Scientist: What surface of LscR does this antibody Fv cover?

Colleague: Mostly helical faces and the loops beside them, including the C-terminal tail. All structures and binding effects here are computed, not measured.

Scientist: Numbering is sequential along each chain. The target is: MQTTGSHGMNEILDQLRKEFATPCPSLSAVRERYFSHLSNDRNLLRKINAGRIDLKVSRTGGSRQGHPFVYLHDLAKYLSAIVTNRAA

The starting design is: VH: QVHLVQSGAEVKKPGASVKVSCKASGYPKKFYVIHWVRQAPGQRLEWMGWIIPPFGIIRYSQKFQDRVTITRDTSASTAYMELSSLRSEDTAVYYCALEDLVDEYGGFQIWGQGTMVTVSS VL: DIVMTQSPDSLAVSLGERATINCKSSQNLLNSKLQRNYLAWYQQKPGQPPKLLFYWASTRSSGVPDRFSGSGSGTDFTLTISSLQAEDVAVYYCHQSLSTRSTFGGGTKVEIK

The two are predicted to dock like this:
């Protein structure tokens, strides 16, 4: 029996796949569902860039000017890190 | 306003089970933890386990893992803790508490009012 | 499990004097990436649920009076009441949430001398 770590990752990822129609939802779609206390994407990005929210954000075309989106595996990693291993 | 409202006091005989409910009302976020914590009269707080209701992920304390079952009903915004094979030393107040999982706040910010469970022969 | 040790078990302090409560953990509670100690303090009065005072060791919860302060890092933490008031009579608990199995200290009862 595993006590921590990967035990919750598959459950989180499976649930996220049911909630989003794509493996790479927009940052806005992620914010509206999981960061709804933040009123706009700029506030969320500011907290991510400041290191307060450890969420990897990707951009279309790999450019800083591209539209921000989040791979579901990165969202799942963020959600699991909060509750599965806070030492890392 | 965010509230955790627990079910009422229970009196049980040894060997029975008790199921305590905890309803979360007014909490706007989908990603949170409900913890169960008990306190026998005059004793320390004792963590029993948690559930992440949207995801159904559960962890139990080592002490209680063989006798406690935590469940949820997401349509009713309610978590449940069931303790089986009750003994007199299980007489305690049972609390539920909410932890915000988004990295803006820490600690158990919101507590239920507590549910007194008395186990007597 | 991470063991949380509080001292003293009880403390009698005159009104207006300083009360100091110590908490030691068996493991380092600092997350180095986030620079957060996963240590919280709770106040509990008879017949009431616990009330959060501090999280991340030193971050004040809303509505907590300025006379309370939380400090420390790693394995050693302190809750200080700079000028004890009558309403501060309670039991105080430290709590770690670094592990997925969180644990509480044994509590410190603060009374008026």
């Amino acid at each position: 029996m595993q006590t921590t770590g990967s035990h919750g990752m598959n459950e989180i990822l499976d649930q996220l796949r049911k909630e989003f129609a794509t493996p790479c939802p927009s940052l806005s779609a992620v914010r509206e569902r999981y960061f709804s206390h933040l009123s706009n994407d700029r506030n969320l990005l500011r907290k991510i860039n400041a290191g307060r929210i450890d969420l990897k954000v990707s951009r279309t075309g790999g450019s800083r000017q591209g539209h921000p989106f989040v791979y579901l595996h990165d969202l799942a990693k963020y959600l699991s890190a909060i509750v599965t291993n806070r030492a890392a | 306003q965010v509230h955790l409202v627990q079910s009422g006091a229970e009196v049980k005989k040894p060997g029975a089970s008790v199921k305590v409910s905890c309803k979360a009302s007014g909490y706007p976020k989908k990603f949170y933890v409900i913890h169960w914590v008990r306190q026998a009269p005059g004793q320390r707080l004792e963590w029993m386990g948690w559930i992440i209701p949207p995801f159904g992920i559960i962890r139990y304390s080592q002490k209680f893992q063989d006798r406690v079952t935590i469940t949820r009903d997401t349509s009713a915004s309610t978590a449940y803790m069931e303790l089986s094979s009750l003994r007199s030393e299980d007489t305690a107040v049972y609390y539920c508490a909410l932890e915000d999982l988004v990295d803006e706040y820490g600690g158990f910010q919101i507590w239920g009012q507590g549910t007194m469970v008395t186990v007597s022969s | 499990d991470i063991v949380m040790t509080q001292s003293p078990d009880s403390l009698a302090v005159s009104l207006g004097e300083r009360a100091t409560i110590n908490c030691k953990s068996s493991q380092n509670l600092l997350n180095s990436k986030l620079q957060r100690n996963y240590l919280a303090w709770y106040q509990q009065k008879p017949g009431q649920p616990p009330k959060l005072l501090f999280y991340w060791a030193s971050t004040r919860s809303s509505g907590v009076p300025d006379r309370f302060s939380g400090s420390g890092s790693g394995t050693d933490f302190t809750l200080t009441i700079s000028s004890l008031q009558a309403e501060d009579v309670a039991v105080y608990y430290c709590h770690q949430s670094l592990s997925t199995r969180s644990t509480f200290g044994g509590g410190t009862k603060v009374e008026i001398k």

What comes of heavy-chain I to S at position 52 and V to A at position 102?

Colleague: The pair is predicted to be beneficial and becomes the working design. In CDR-H2, S52 gives up packing on target V83, which heavy-chain I57 picks up. In CDR-H3, A102 only grazes target Y34 and H37, where valine packed on F35 and H37. The salt bridge to target K47 passes from heavy-chain E104 to D103, so smaller side chains may let the loops resettle.

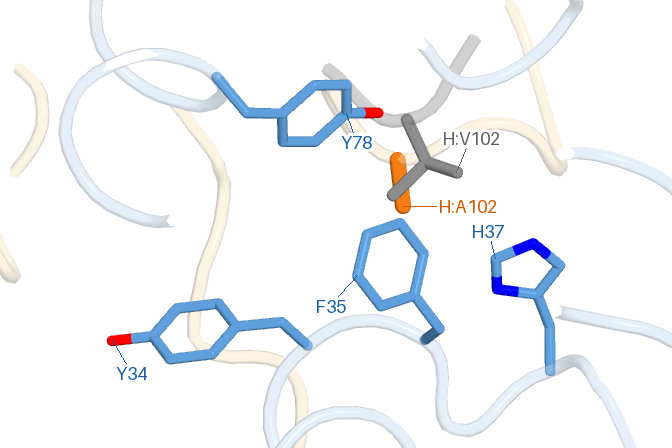
Heavy-chain V to A at position 102, old side chain gray and new orange, with target Y34, F35 and H37 in blue. Only one of the repeated predictions is pictured each time, with dashes for its possible hydrogen bonds; the discussion ignores those that don't recur across predictions.

Scientist: And heavy-chain F to Y at position 31, with light-chain L to F at position 98?

Colleague: That is computed to be strongly unfavorable. Heavy-chain Y31 keeps the packing on target L79, I82 and V83, adding Y34 and a hydrogen bond to the L79 backbone. Light-chain F98 retains target A87 but loses R86. That loss, or a hydroxyl in a greasy patch, may outweigh the gains.

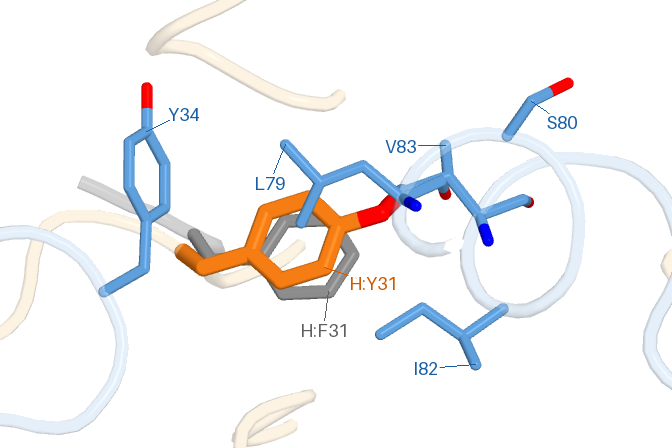
Heavy-chain F to Y at position 31, near target Y34, L79, I82 and V83.

Scientist: What about heavy-chain S to L at position 52 and P to H at position 54?

Colleague: This step is computed to be favorable, and both edits join the working design. L52 restores packing on target V83. Proline scarcely reached target Q15, whereas H54 packs on Q15, E19 and Y34 and hydrogen-bonds to the latter two. A polar ring plausibly suits that polar patch, though the edits share the credit.

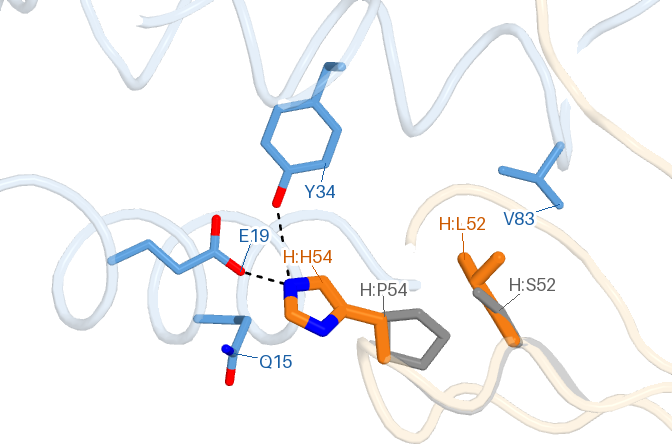
Heavy-chain P to H at position 54 and S to L at position 52, with target Q15, E19, Y34 and V83.

Scientist: Suppose the heavy chain takes H to F at position 54, F to T at position 55 and L to Y at position 101.

Colleague: The prediction is strongly deleterious. F54 packs but cannot make histidine's hydrogen bonds. T55 keeps only target I12, losing Q15 and Y34. Y101 spreads from target I82 onto Y78, L79 and A81, and the pose shifts, perhaps to fit its bulk.

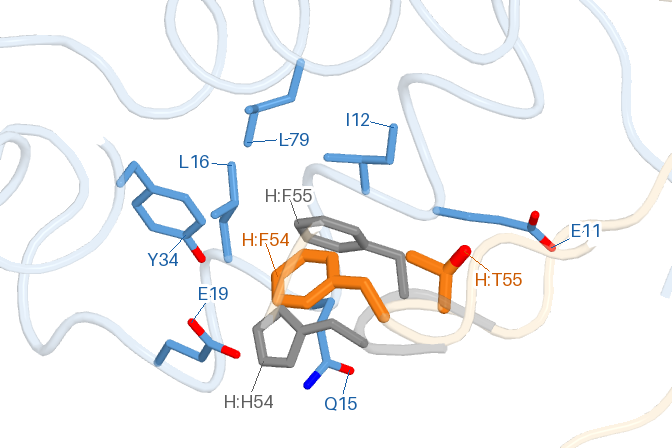
Heavy-chain H to F at position 54 and F to T at position 55, near target I12, Q15, E19 and Y34.

Scientist: How about heavy-chain L to I at position 52 and F to W at position 55, plus light-chain L to K at position 98?

Colleague: Together they are computed to be very unfavorable. Heavy-chain I52 loses target V83. W55 adds target L79, but neighboring H54 loses its Q15 packing and Y34 hydrogen bond, suggesting crowding. Light-chain K98 still packs on target R86 and A87, but brings positive charge near an arginine.

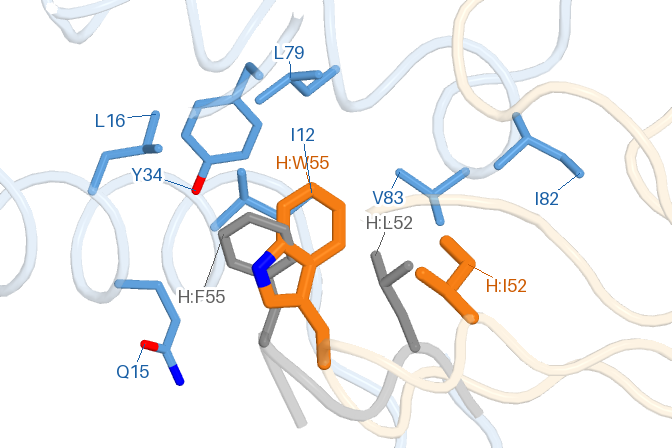
Heavy-chain F to W at position 55 and L to I at position 52, near target I12, Y34, L79 and V83.

Scientist: And light-chain K to Y at position 33, with S to D at position 97?

Colleague: They are predicted to be deleterious. In CDR-L1, Y33 trades a salt bridge with target D54 for a hydrogen bond. In CDR-L3, D97 upgrades a hydrogen bond with target R86 to a salt bridge. That apparently fails to compensate, especially as heavy-chain E104 also loses its bridge to target K47.

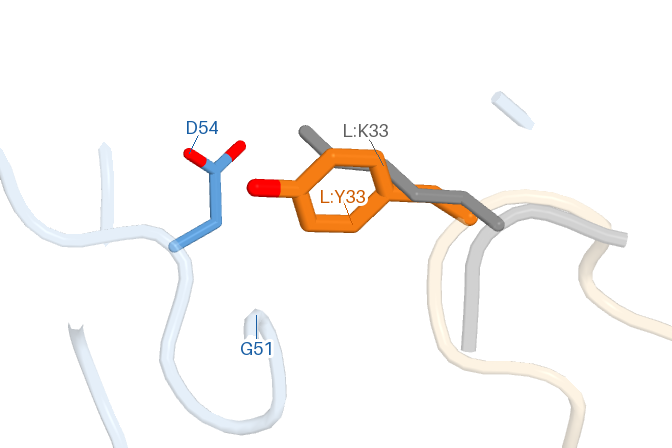
Light-chain K to Y at position 33, beside target G51 and D54.

Scientist: What of heavy-chain P to T at position 28 and D to T at position 103, with light-chain L to Y at position 34?

Colleague: This combination is computed to be unfavorable. Heavy-chain position 28 has no lasting contact either way. D103 hydrogen-bonded to target H37 and paired with K47; neutral threonine does neither. Light-chain Y34 loses leucine's packing and backbone hydrogen bond with target R52. Either loss could matter.

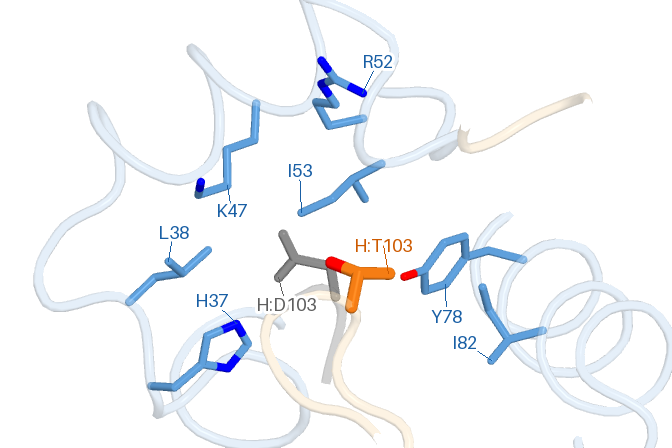
Heavy-chain D to T at position 103, near target H37, K47, R52 and I53.

Scientist: How do heavy-chain K to D at position 30 and E to Q at position 104 fare?

Colleague: A deleterious effect is predicted. D30 gains a salt bridge to target R33, but uncharged Q104 leaves target H37 and K47 for I82. The pose shifts, and heavy-chain A102 and D103 lose their packing and hydrogen bond on H37. The acid may help hold CDR-H3 in place.

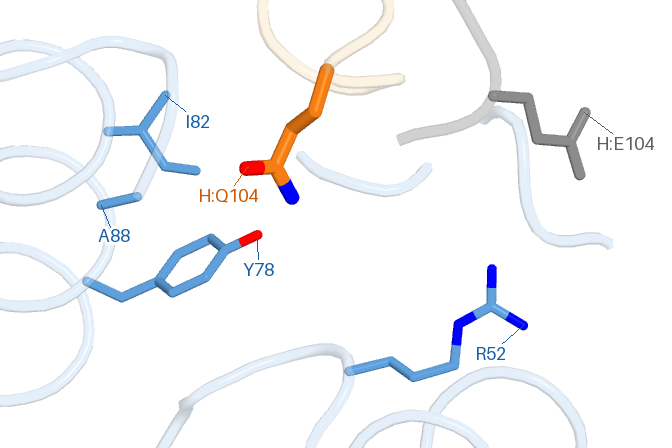
Heavy-chain E to Q at position 104, with the old binder overlaid on the new pose, near target R52, Y78 and I82.

Scientist: Take heavy-chain L to N at position 101, with light-chain Y to I at position 38 and L to Q at position 98.

Colleague: Those are computed to be highly unfavorable. Heavy-chain L101 packed on target I82, light-chain Y38 on R86, and light-chain L98 on R86 and A87. No replacement keeps a stable contact, and the pose moves, probably for lack of nonpolar packing.

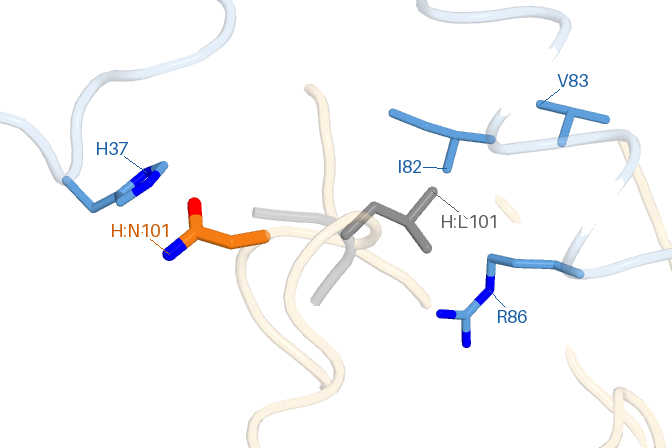
Heavy-chain L to N at position 101, near target I82, V83 and R86.

Scientist: And heavy-chain I to L at position 57, E to R at position 99 and L to E at position 101?

Colleague: They are predicted to be severely deleterious, and no reliable pose emerges. Previously I57 packed on target G8, E11 and I12, E99 paired with R86, and L101 covered I82. Reversing the charge facing R86 and placing an acid by I82 are plausible causes.

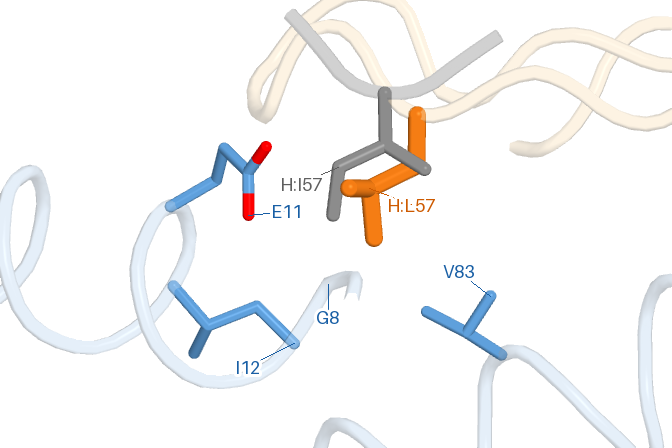
Heavy-chain I to L at position 57, with target G8, E11 and I12.

Scientist: What about heavy-chain F to Y at position 55, with light-chain S to H at position 32 and L to S at position 98?

Colleague: The result is computed to be strongly unfavorable. Heavy-chain Y55 hydrogen-bonds to target Y34 instead of packing on it, while H54 loses both contacts with that ring. Light-chain H32 gains packing on target A88, and S98 swaps packing for hydrogen bonds along N85 to A87. Polar bonds seem a poor substitute here.

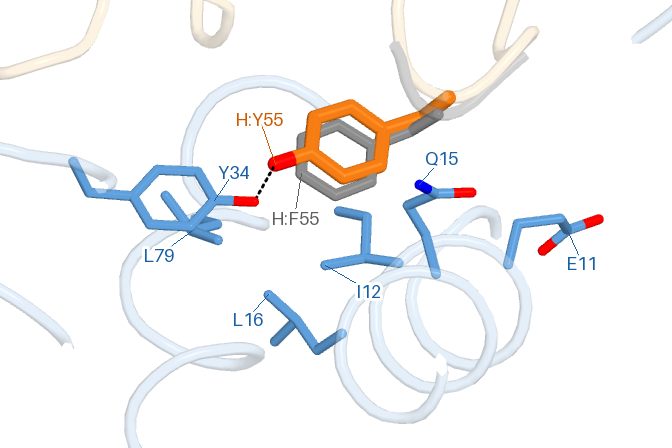
Heavy-chain F to Y at position 55, near target I12, Q15 and Y34.

Scientist: And heavy-chain E to G at position 99, with D to T at position 103?

Colleague: Removing both acids is predicted to be highly deleterious. Their salt bridges to target R86 and K47 vanish, and neither replacement holds a contact. Glycine may also loosen CDR-H3.

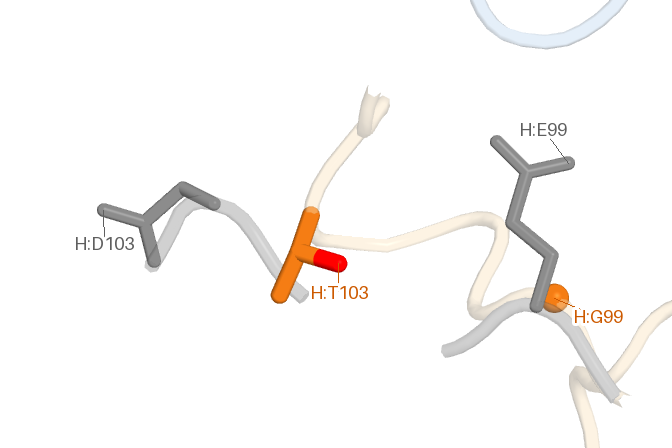
Heavy-chain D to T at position 103 and E to G at position 99, with the old binder overlaid on the new pose and no target residue near enough to draw.

Scientist: How about heavy-chain K to R at position 29, V to L at position 33 and F to I at position 108?

Colleague: These are predicted to be beneficial and enter the working design. R29 only brushes target S36, much as lysine did. L33 loses a faint touch on target V83, and position 108 has no stable target contact either way. The contacts do not explain the gain.

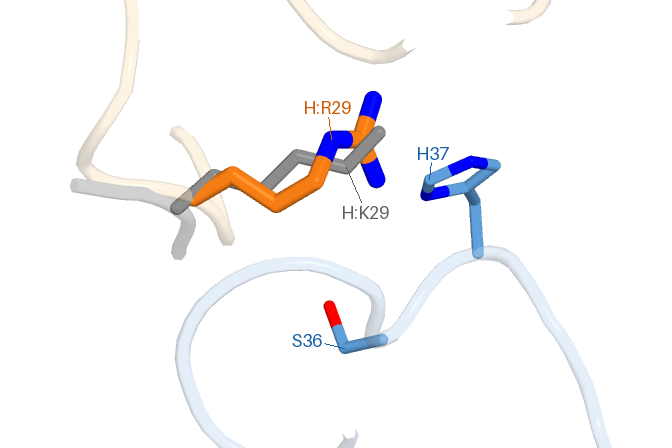
Heavy-chain K to R at position 29, beside target S36 and H37.

Scientist: Consider heavy-chain D to A at position 103, with light-chain Y to D at position 38 and L to V at position 98.

Colleague: That step is computed to be very unfavorable. Heavy-chain A103 keeps target I53 but loses H37 and K47. Light-chain D38 loses the packing on target R86, and the shorter V98 hardly reaches the tail. Light-chain N31 and L34 also lose hydrogen bonds, suggesting CDR-L1 is disturbed.

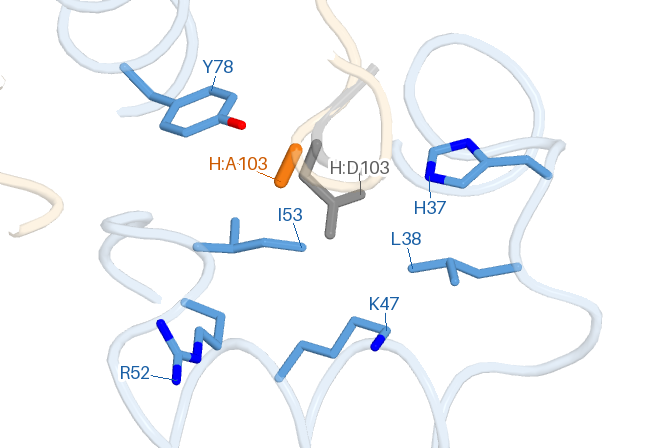
Heavy-chain D to A at position 103, near target H37, K47 and I53.

Scientist: And heavy-chain R to N at position 29 and H to T at position 54, with light-chain Y to D at position 38?

Colleague: The prediction is strongly deleterious. Heavy-chain N29 stays peripheral, while T54 seems too short for histidine's bonds to target E19 and Y34. Light-chain D38 again misses target R86, with the same CDR-L1 losses, so tyrosine may support that loop.

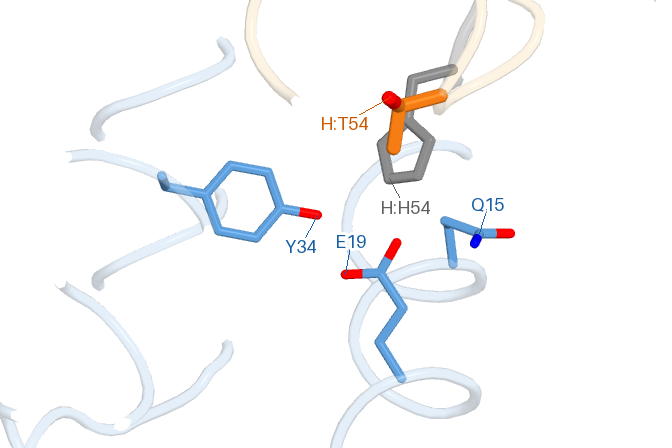
Heavy-chain H to T at position 54, with target Q15, E19 and Y34.

Scientist: What of heavy-chain D to P at position 103, with light-chain N to D at position 31 and S to M at position 97?

Colleague: They are computed to be highly unfavorable. Heavy-chain P103 retains only target I53. Light-chain D31 lacks asparagine's hydrogen-bond donor and loses the target R86 backbone, while M97 keeps only its backbone bond to R86. The thinner polar network probably costs binding.

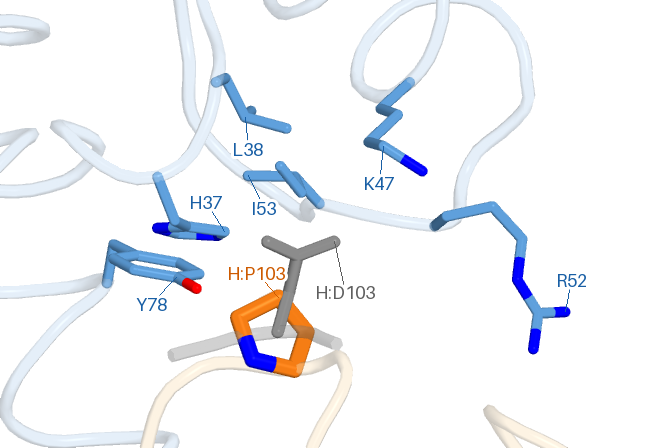
Heavy-chain D to P at position 103, near target H37, K47 and I53.

Scientist: Which design comes out best overall?

Colleague: The one carrying heavy-chain R29, L33, L52, H54, A102 and I108, with the light chain unchanged. It is predicted to be far better than the start, with a confidently modelled interface: VH: QVHLVQSGAEVKKPGASVKVSCKASGYPRKFYLIHWVRQAPGQRLEWMGWILPHFGIIRYSQKFQDRVTITRDTSASTAYMELSSLRSEDTAVYYCALEDLADEYGGIQIWGQGTMVTVSS VL: DIVMTQSPDSLAVSLGERATINCKSSQNLLNSKLQRNYLAWYQQKPGQPPKLLFYWASTRSSGVPDRFSGSGSGTDFTLTISSLQAEDVAVYYCHQSLSTRSTFGGGTKVEIK

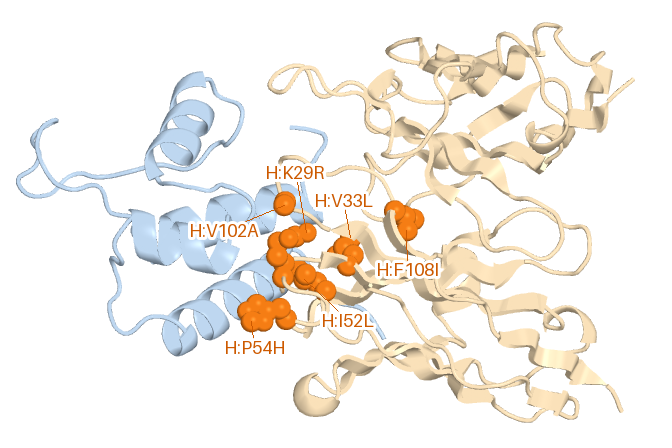
The final complex, target pale blue and binder pale orange, with side chains that differ from the start as orange spheres.

Scientist: So what does this target want?

Colleague: The predictions favor nonpolar heavy-chain F31, W50, L52, F55, I57 and L101 over target I12, Y34, L79, I82 and V83, with heavy-chain H54 hydrogen-bonding to E19 and Y34. They favor complementary charges: heavy-chain E99 for target R86, heavy-chain D103 and E104 for K47, and light-chain K33 for D54. Around target R86, they favor light-chain Y38 and L98 for packing, and N31 and S97 for hydrogen bonds.

Edits came in groups, so individual roles remain inferences. Still, the predictions argue against removing the CDR-H3 acids, enlarging the heavy-chain phenylalanines at positions 31 and 55, or trading snug packing for polar contacts.